Designing a nanobody against a nuclear transport factor 2 family protein

An arginine stands out on a helix of the target, a positive charge among several acidic side chains and a few leucines. It belongs to the binding site on a nuclear transport factor 2 family protein from Aliagarivorans, and the binder is a nanobody (VHH). Every structure and binding effect described here is computed, and none has been measured.

Target sequence: MIPLIETLEERLRLAMLYSDTTELSELLADDLVFTNHLGQRMDKLQELDFHRERLFLFHNIELEAMQISPIQQAAVVVVTAQISGMFDGEQANGRFGFSRVWVERNGRWQVLVAHSSLITE

Starting nanobody: QVQLQESGGGLVQAGGSLRLSCKASGITVSDNTMTWYRQAPGKERELVALIIPSGPSGTVDSVKGRFTISRDNVQNTVYLEMNNLKPEDTAVYYCNALPFGTSIEYWGQGTQVTVSS

Predicted starting complex, target first:
Amino acid sequence: MIPLIETLEERLRLAMLYSDTTELSELLADDLVFTNHLGQRMDKLQELDFHRERLFLFHNIELEAMQISPIQQAAVVVVTAQISGMFDGEQANGRFGFSRVWVERNGRWQVLVAHSSLITE
Amino acid sequence: QVQLQESGGGLVQAGGSLRLSCKASGITVSDNTMTWYRQAPGKERELVALIIPSGPSGTVDSVKGRFTISRDNVQNTVYLEMNNLKPEDTAVYYCNALPFGTSIEYWGQGTQVTVSS
Repeated sequence: MIPLIETLEERLRLAMLYSDTTELSELLADDLVFTNHLGQRMDKLQELDFHRERLFLFHNIELEAMQISPIQQAAVVVVTAQISGMFDGEQANGRFGFSRVWVERNGRWQVLVAHSSLITE
Repeated sequence: QVQLQESGGGLVQAGGSLRLSCKASGITVSDNTMTWYRQAPGKERELVALIIPSGPSGTVDSVKGRFTISRDNVQNTVYLEMNNLKPEDTAVYYCNALPFGTSIEYWGQGTQVTVSS
């Protein structure tokens, strides 16, 4: 399971970095709940629309300190992301903590829950 | 029937280069996430590199700058170009395909890479 989750995380990283909405639609659950670093709650359609409308513009995403905790048909990922880019017209450069829950349903793995926060020194 | 056939492994001295190939049939490499994994003796299988359908690719930090994944959509083949090889790169390398809409993976038989010091 851990190598598969690492592959899924890399797919997600590439999809976010290149705004690949076809890949994101495959990786994000229809019932996704994402709380971003500003405390705003977003669903799958909003996430896809922000990429389509270029409100998410990533220049670099580097993942570090990834911790994967498999639990039967789910996996909890805690990871630090070094990001440079723009979010809704504002710079979003910095280190961000992410928690993601991947679930296997109907023969596919998708992100069901995600939460991010800015890491301050 | 989906088949993945790896080739290009062998014995090489440290600092050397190898190019692995994965010829696919029964699937189209440009429609799937194509991944290279490796497994060293006594260790768990680990991700090395992948390429997603739209074209972007990634590698793990331990091989970044040394290994490059690519594909030839006409030949339906995925490559792993390995440069500046180190003894710790010694492993069986596996080609993997993960089709959209499923968690069912397809695996090749693996090809041995041995890097001597």

Residues are numbered sequentially along each chain, not by an antibody scheme. At the start, binder Thr33 in CDR1 hydrogen-bonds to that arginine, target Arg11. CDR2 lies over target Glu10, Leu14 and Asp20, while CDR3 reaches target Glu26 and the loop at Gly107. Each mutant makes one edit to the running best, initially the starting nanobody.

1. Q: What does changing threonine 102 to serine do?

A: The mutant is predicted to bind worse and is set aside. In CDR3, Thr102 grazes target Glu26, Gly107 and Arg108, whereas serine grazes only Gly107. Binder Leu47 also loses its packing against target Glu6. These small losses may contribute, but they offer no firm explanation.

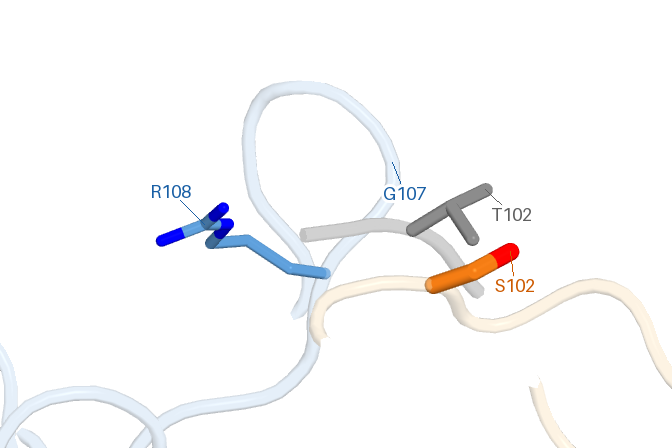
Threonine 102 to serine, with the old side chain in gray, the new one in orange, and target Gly107 and Arg108 in blue. Here and below, any dashes link polar atoms that lie close in one sampled model; a bond that most other predictions lack is treated as absent in the text.

2. Q: How does threonine 33 to glutamine fare in CDR1?

A: It is far less likely to bind, by the model. Thr33 both hydrogen-bonds to target Arg11 and rests against it, and with glutamine no reliable complex emerges. The longer side chain probably cannot place its polar group at such close range.

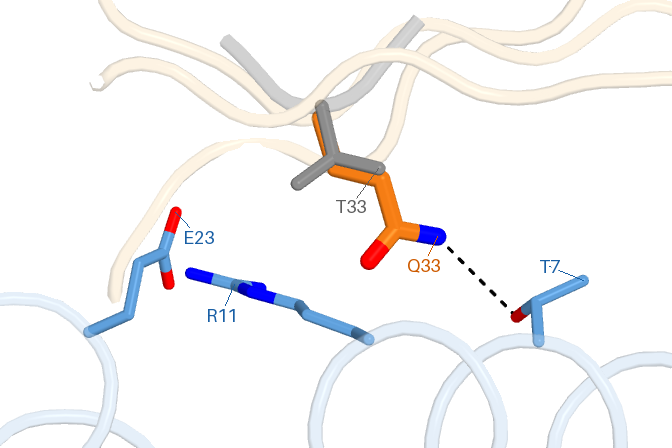
Threonine 33 to glutamine, with target Thr7, Arg11 and Glu23.

3. Q: What follows from serine 103 to glutamate in CDR3?

A: The edit is predicted to be deleterious. Ser103 hydrogen-bonds to target Glu104 and to the backbone of target Gly107. Glutamate loses these bonds and simply lies against target Asn106 and Gly107. Trading a hydroxyl donor for a negative charge plausibly suits this acidic spot poorly.

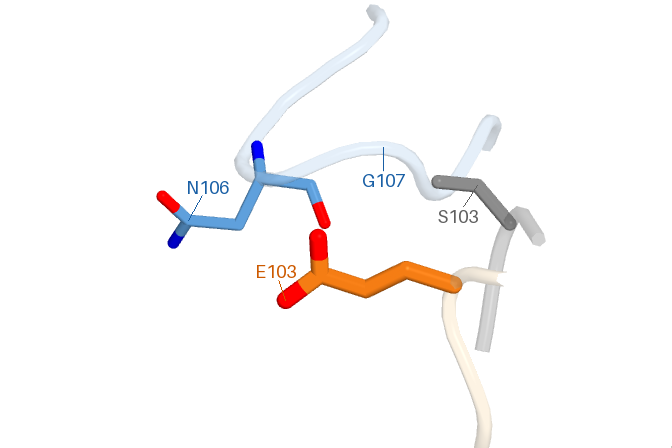
Serine 103 to glutamate beside target Asn106 and Gly107, with the old binder laid onto the new pose.

4. Q: What about glutamate 105 to phenylalanine, also in CDR3?

A: This is expected to be a much weaker binder. Glu105 only brushes target Leu4, and the mutant cannot be placed with confidence. So faint a contact does not explain the drop, though the ring may be too bulky here.

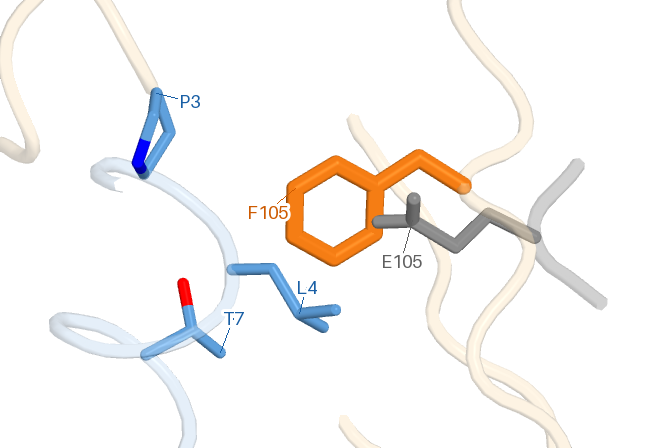
Glutamate 105 to phenylalanine, with target Pro3, Leu4 and Thr7.

5. Q: How does glycine 58 to serine in CDR2 compare?

A: It is predicted to be neutral, and the running best keeps glycine. Gly58 skims target Glu10, Arg13 and Leu14. Serine hydrogen-bonds to Glu10 and fits against it and Leu14, but binder Leu47 loses contact with target Glu6. The gain and the loss may cancel.

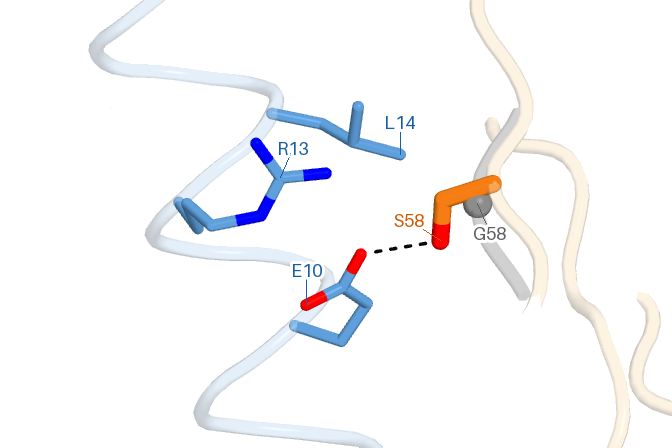
Glycine 58 to serine, with target Glu10, Arg13 and Leu14.

6. Q: What is the effect of glycine 101 to tyrosine?

A: The mutant is predicted to bind far worse. The backbone of Gly101, in CDR3, hydrogen-bonds to target Glu26, and with tyrosine the model finds no convincing arrangement. The loop may need glycine's small size or flexibility to make that bond.

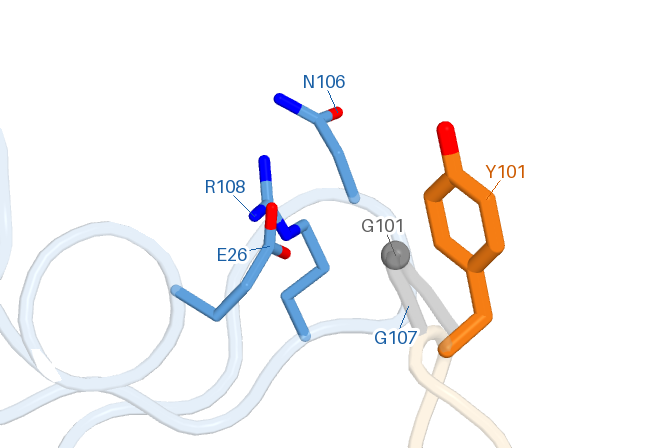
Glycine 101 to tyrosine, with target Glu26, Asn106, Gly107 and Arg108.

7. Q: What happens with isoleucine 52 to methionine in CDR2?

A: The edit is predicted to be strongly deleterious. Ile52 nestles against target Arg11, Leu14 and Glu23, while the methionine version has no dependable placement. Both residues are hydrophobic, which suggests that isoleucine's particular shape matters.

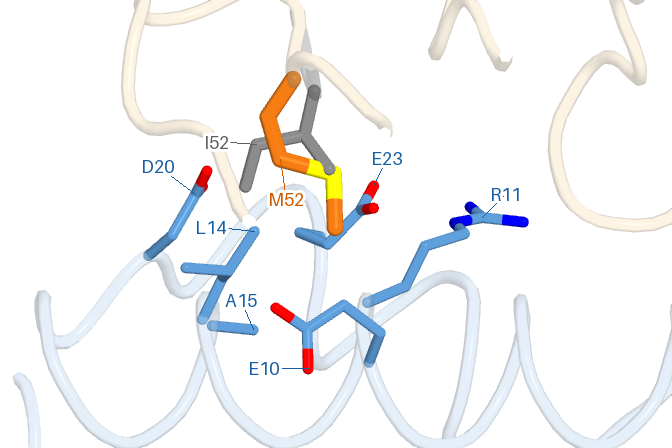
Isoleucine 52 to methionine, laid onto the earlier design's pose, among target residues including Arg11, Leu14 and Glu23.

8. Q: And serine 54 to threonine, in the same loop?

A: By the model, this mutant is much less likely to bind. Ser54 hydrogen-bonds to target Asp20. Threonine retains a hydroxyl, yet yields no trustworthy complex, so there may be little room for anything larger than serine.

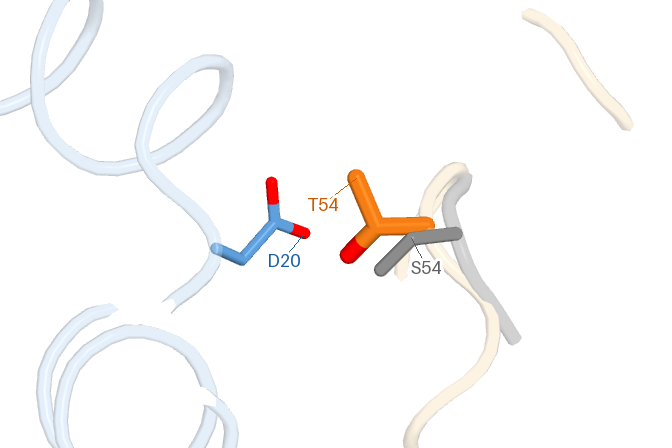
Serine 54 to threonine, laid onto the earlier design's pose, beside target Asp20.

9. Q: What does leucine 50 to threonine do in CDR2?

A: The mutant is predicted to bind better and becomes the running best. Leu50 lies against target Thr7 and Glu10, whereas Thr50 meets target Glu10 and Leu14. Binder Leu47 gains packing on target Glu10, and binder Leu98 on target Leu4, so the smaller, more polar residue may let the nanobody settle more comfortably along the helix. There are apparent costs: binder Ile52 and Pro56 lose packing on target Glu23 and Leu14 respectively, and binder Asp61 approaches the like charge of target Glu62.

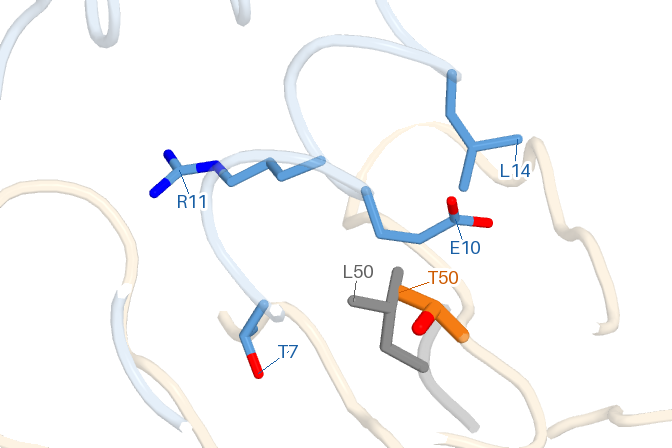
Leucine 50 to threonine, with target Thr7, Glu10, Arg11 and Leu14.

10. Q: With Thr50 in place, how does isoleucine 52 to valine fare?

A: A weaker binder is expected. Ile52 spans target Arg11 and Leu14, but valine, one carbon smaller, reaches only Arg11. Binder Leu47, Thr50 and Phe100 also lose some packing. Together with the methionine result, this suggests that both length and branching count.

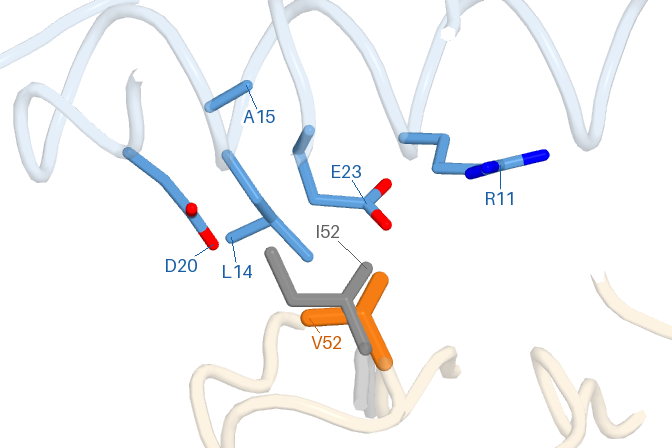
Isoleucine 52 to valine, with target residues including Arg11, Leu14 and Glu23.

11. Q: What does threonine 102 to serine do in the present running best?

A: Here it is predicted to be beneficial, and the running best now carries Thr50 and Ser102. Either residue at 102 only grazes target Gly107 and Arg108, and binder Ser103 loses packing on target Trp109, so the contacts do not explain the gain. The same edit is predicted to be deleterious alongside Leu50, showing that an outcome can depend on the rest of the sequence.

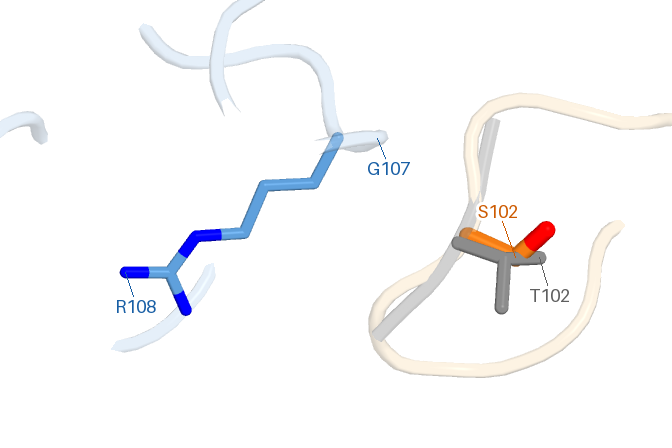
Threonine 102 to serine, with target Gly107 and Arg108.

12. Q: What comes of serine 102 to phenylalanine?

A: The mutant is predicted to bind far worse. The ring merely brushes target Gly107 and gives up serine's light touch on target Arg108. Binder Thr33 stops packing against target Arg11, and binder Phe100 against target Thr22. Bulk here may unsettle the wider interface.

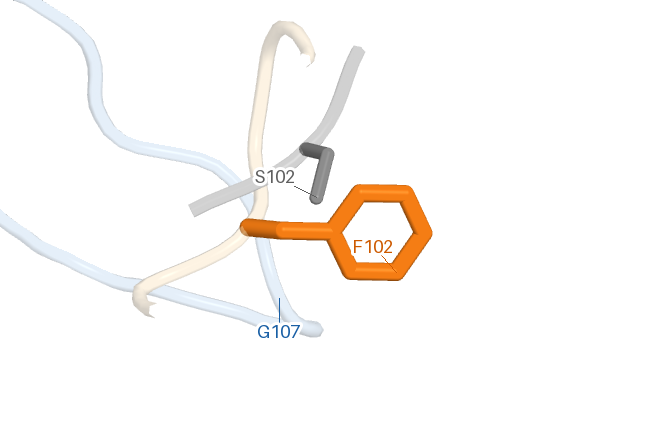
Serine 102 to phenylalanine, beside target Gly107.

13. Q: How does serine 54 to arginine turn out?

A: It is expected to be a far weaker binder. Arginine replaces the hydrogen bond to target Asp20 with a salt bridge and lies against target Asp20 and Thr22, while binder Phe100 loses its contact with Thr22. As with threonine, size is a likely problem, and a matching charge does not make up for it.

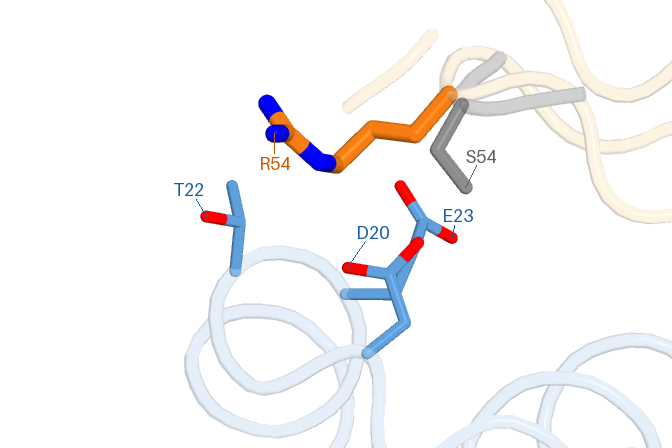
Serine 54 to arginine, with target Asp20, Thr22 and Glu23.

14. Q: What is the result of glycine 101 to leucine?

A: The edit is predicted to be strongly deleterious. The backbone hydrogen bond to target Glu26 disappears, and leucine makes only glancing contact with target Gly107 and Arg108. Neighboring binder Phe100 also parts from target Thr22. Like tyrosine, leucine appears incompatible with the loop shape that glycine allows.

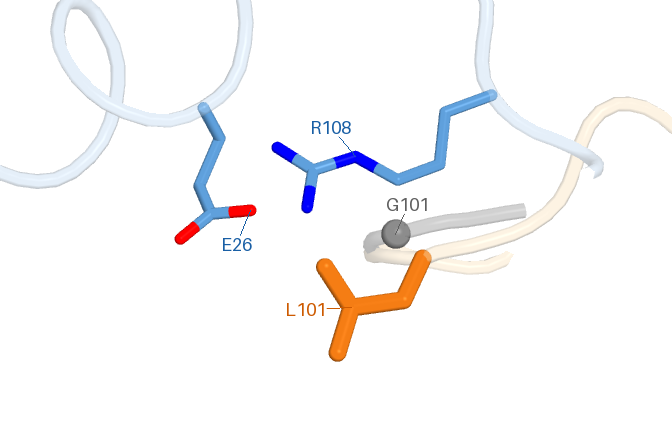
Glycine 101 to leucine, with target Glu26 and Arg108.

15. Q: What about proline 53 to aspartate in CDR2?

A: This mutant is less likely to bind, by the model. Pro53 scarcely meets target Glu23, and aspartate brings a negative charge close to that acid. Packing is also lost between binder Thr33 and target Arg11, and between binder Phe100 and target Thr22. Repulsion is a plausible cause, as is losing proline's rigidity.

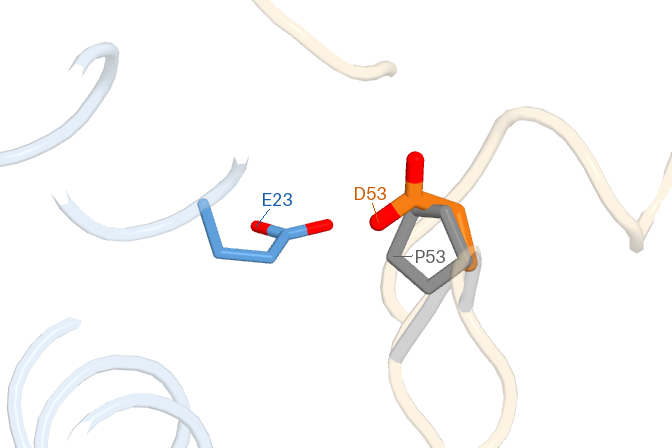
Proline 53 to aspartate, beside target Glu23.

16. Q: How does threonine 35 to valine fare in CDR1?

A: It is predicted to bind much worse. Thr35 lightly touches target Thr7, and valine packs against it more fully. Target Glu23 meanwhile trades contact with binder Phe100 for binder Ile52. These shifts do not clearly explain the drop; since the two side chains are similar in shape, the hydroxyl may matter.

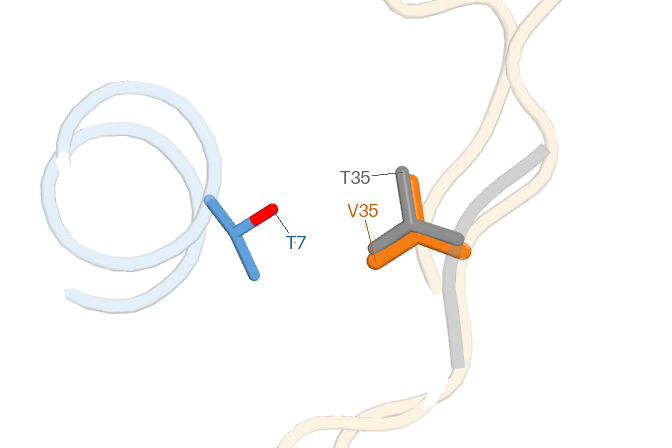
Threonine 35 to valine, beside target Thr7.

17. Q: What does threonine 33 to glutamate do?

A: The mutant is far less likely to bind, by the model. Thr33 bonds to and leans on target Arg11. Glutamate could in principle pair with that arginine, but no credible complex results. Glutamine has the same length and a similar outcome, pointing to a need for a short side chain.

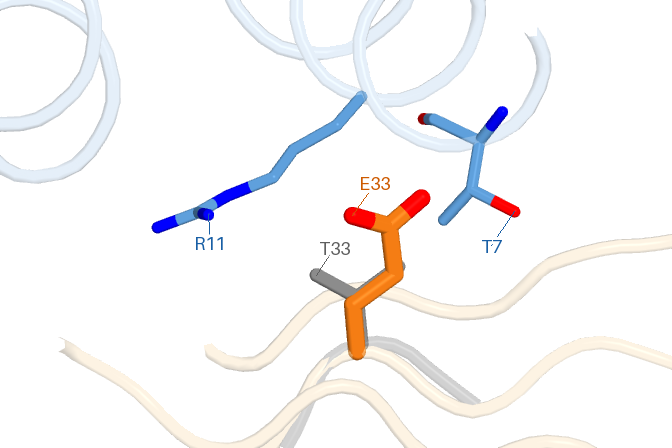
Threonine 33 to glutamate, laid onto the earlier design's pose, with target Thr7 and Arg11.

18. Q: What follows from serine 102 to leucine?

A: A much weaker binder is expected. Serine skims target Gly107 and Arg108, and leucine only Gly107. That difference explains little, but the parallel with phenylalanine suggests that large hydrophobic residues do not suit this position.

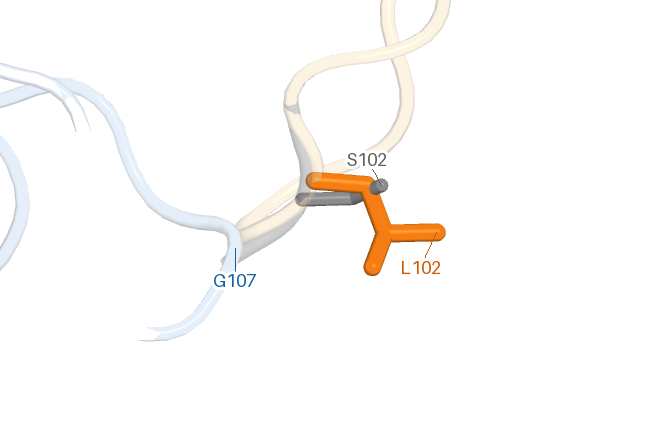
Serine 102 to leucine, beside target Gly107.

The overall best is mutant 11, which combines leucine 50 to threonine with threonine 102 to serine. It is predicted to bind far better than the starting nanobody, and its interface is modelled with confidence.

Final nanobody: QVQLQESGGGLVQAGGSLRLSCKASGITVSDNTMTWYRQAPGKERELVATIIPSGPSGTVDSVKGRFTISRDNVQNTVYLEMNNLKPEDTAVYYCNALPFGSSIEYWGQGTQVTVSS

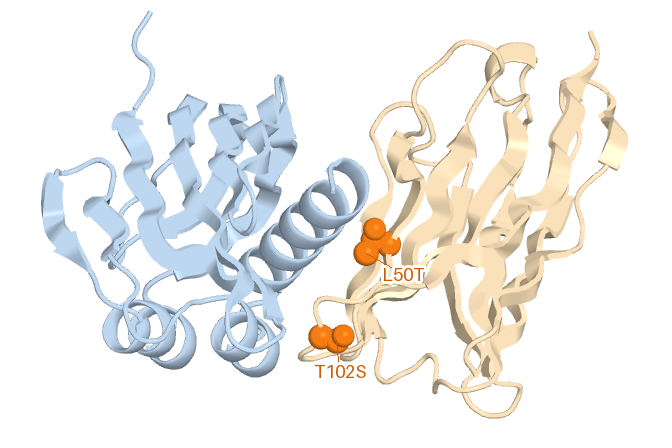
The whole final complex, with the target in pale blue, the binder in pale orange, and the side chains that differ from the start as orange spheres.

For this target, the predictions favor short hydrogen-bonding side chains: binder Thr33 at target Arg11, binder Ser54 at target Asp20, and binder Ser103 at target Glu104 and Gly107. They also favor a glycine at binder position 101, whose backbone meets target Glu26. Packing comes from binder Ile52 on target Arg11 and Leu14, and from binder Thr50 on target Glu10 and Leu14. Binder Tyr37, Leu47 and Leu98 line the target's first helix, and binder Phe100 covers target Thr22, Glu23 and Glu26, though no edit tests these positions.

On the binder, the predictions prefer serine at 102 once Thr50 is present, and threonine over valine at 35. They disfavor larger residues at 33, 54, 101 and 102, methionine or valine at 52, phenylalanine at 105, and new negative charges at 53 or 103, near the target's acids. Overall, they favor a close fit of compact side chains over added bulk, even when that bulk brings a complementary charge.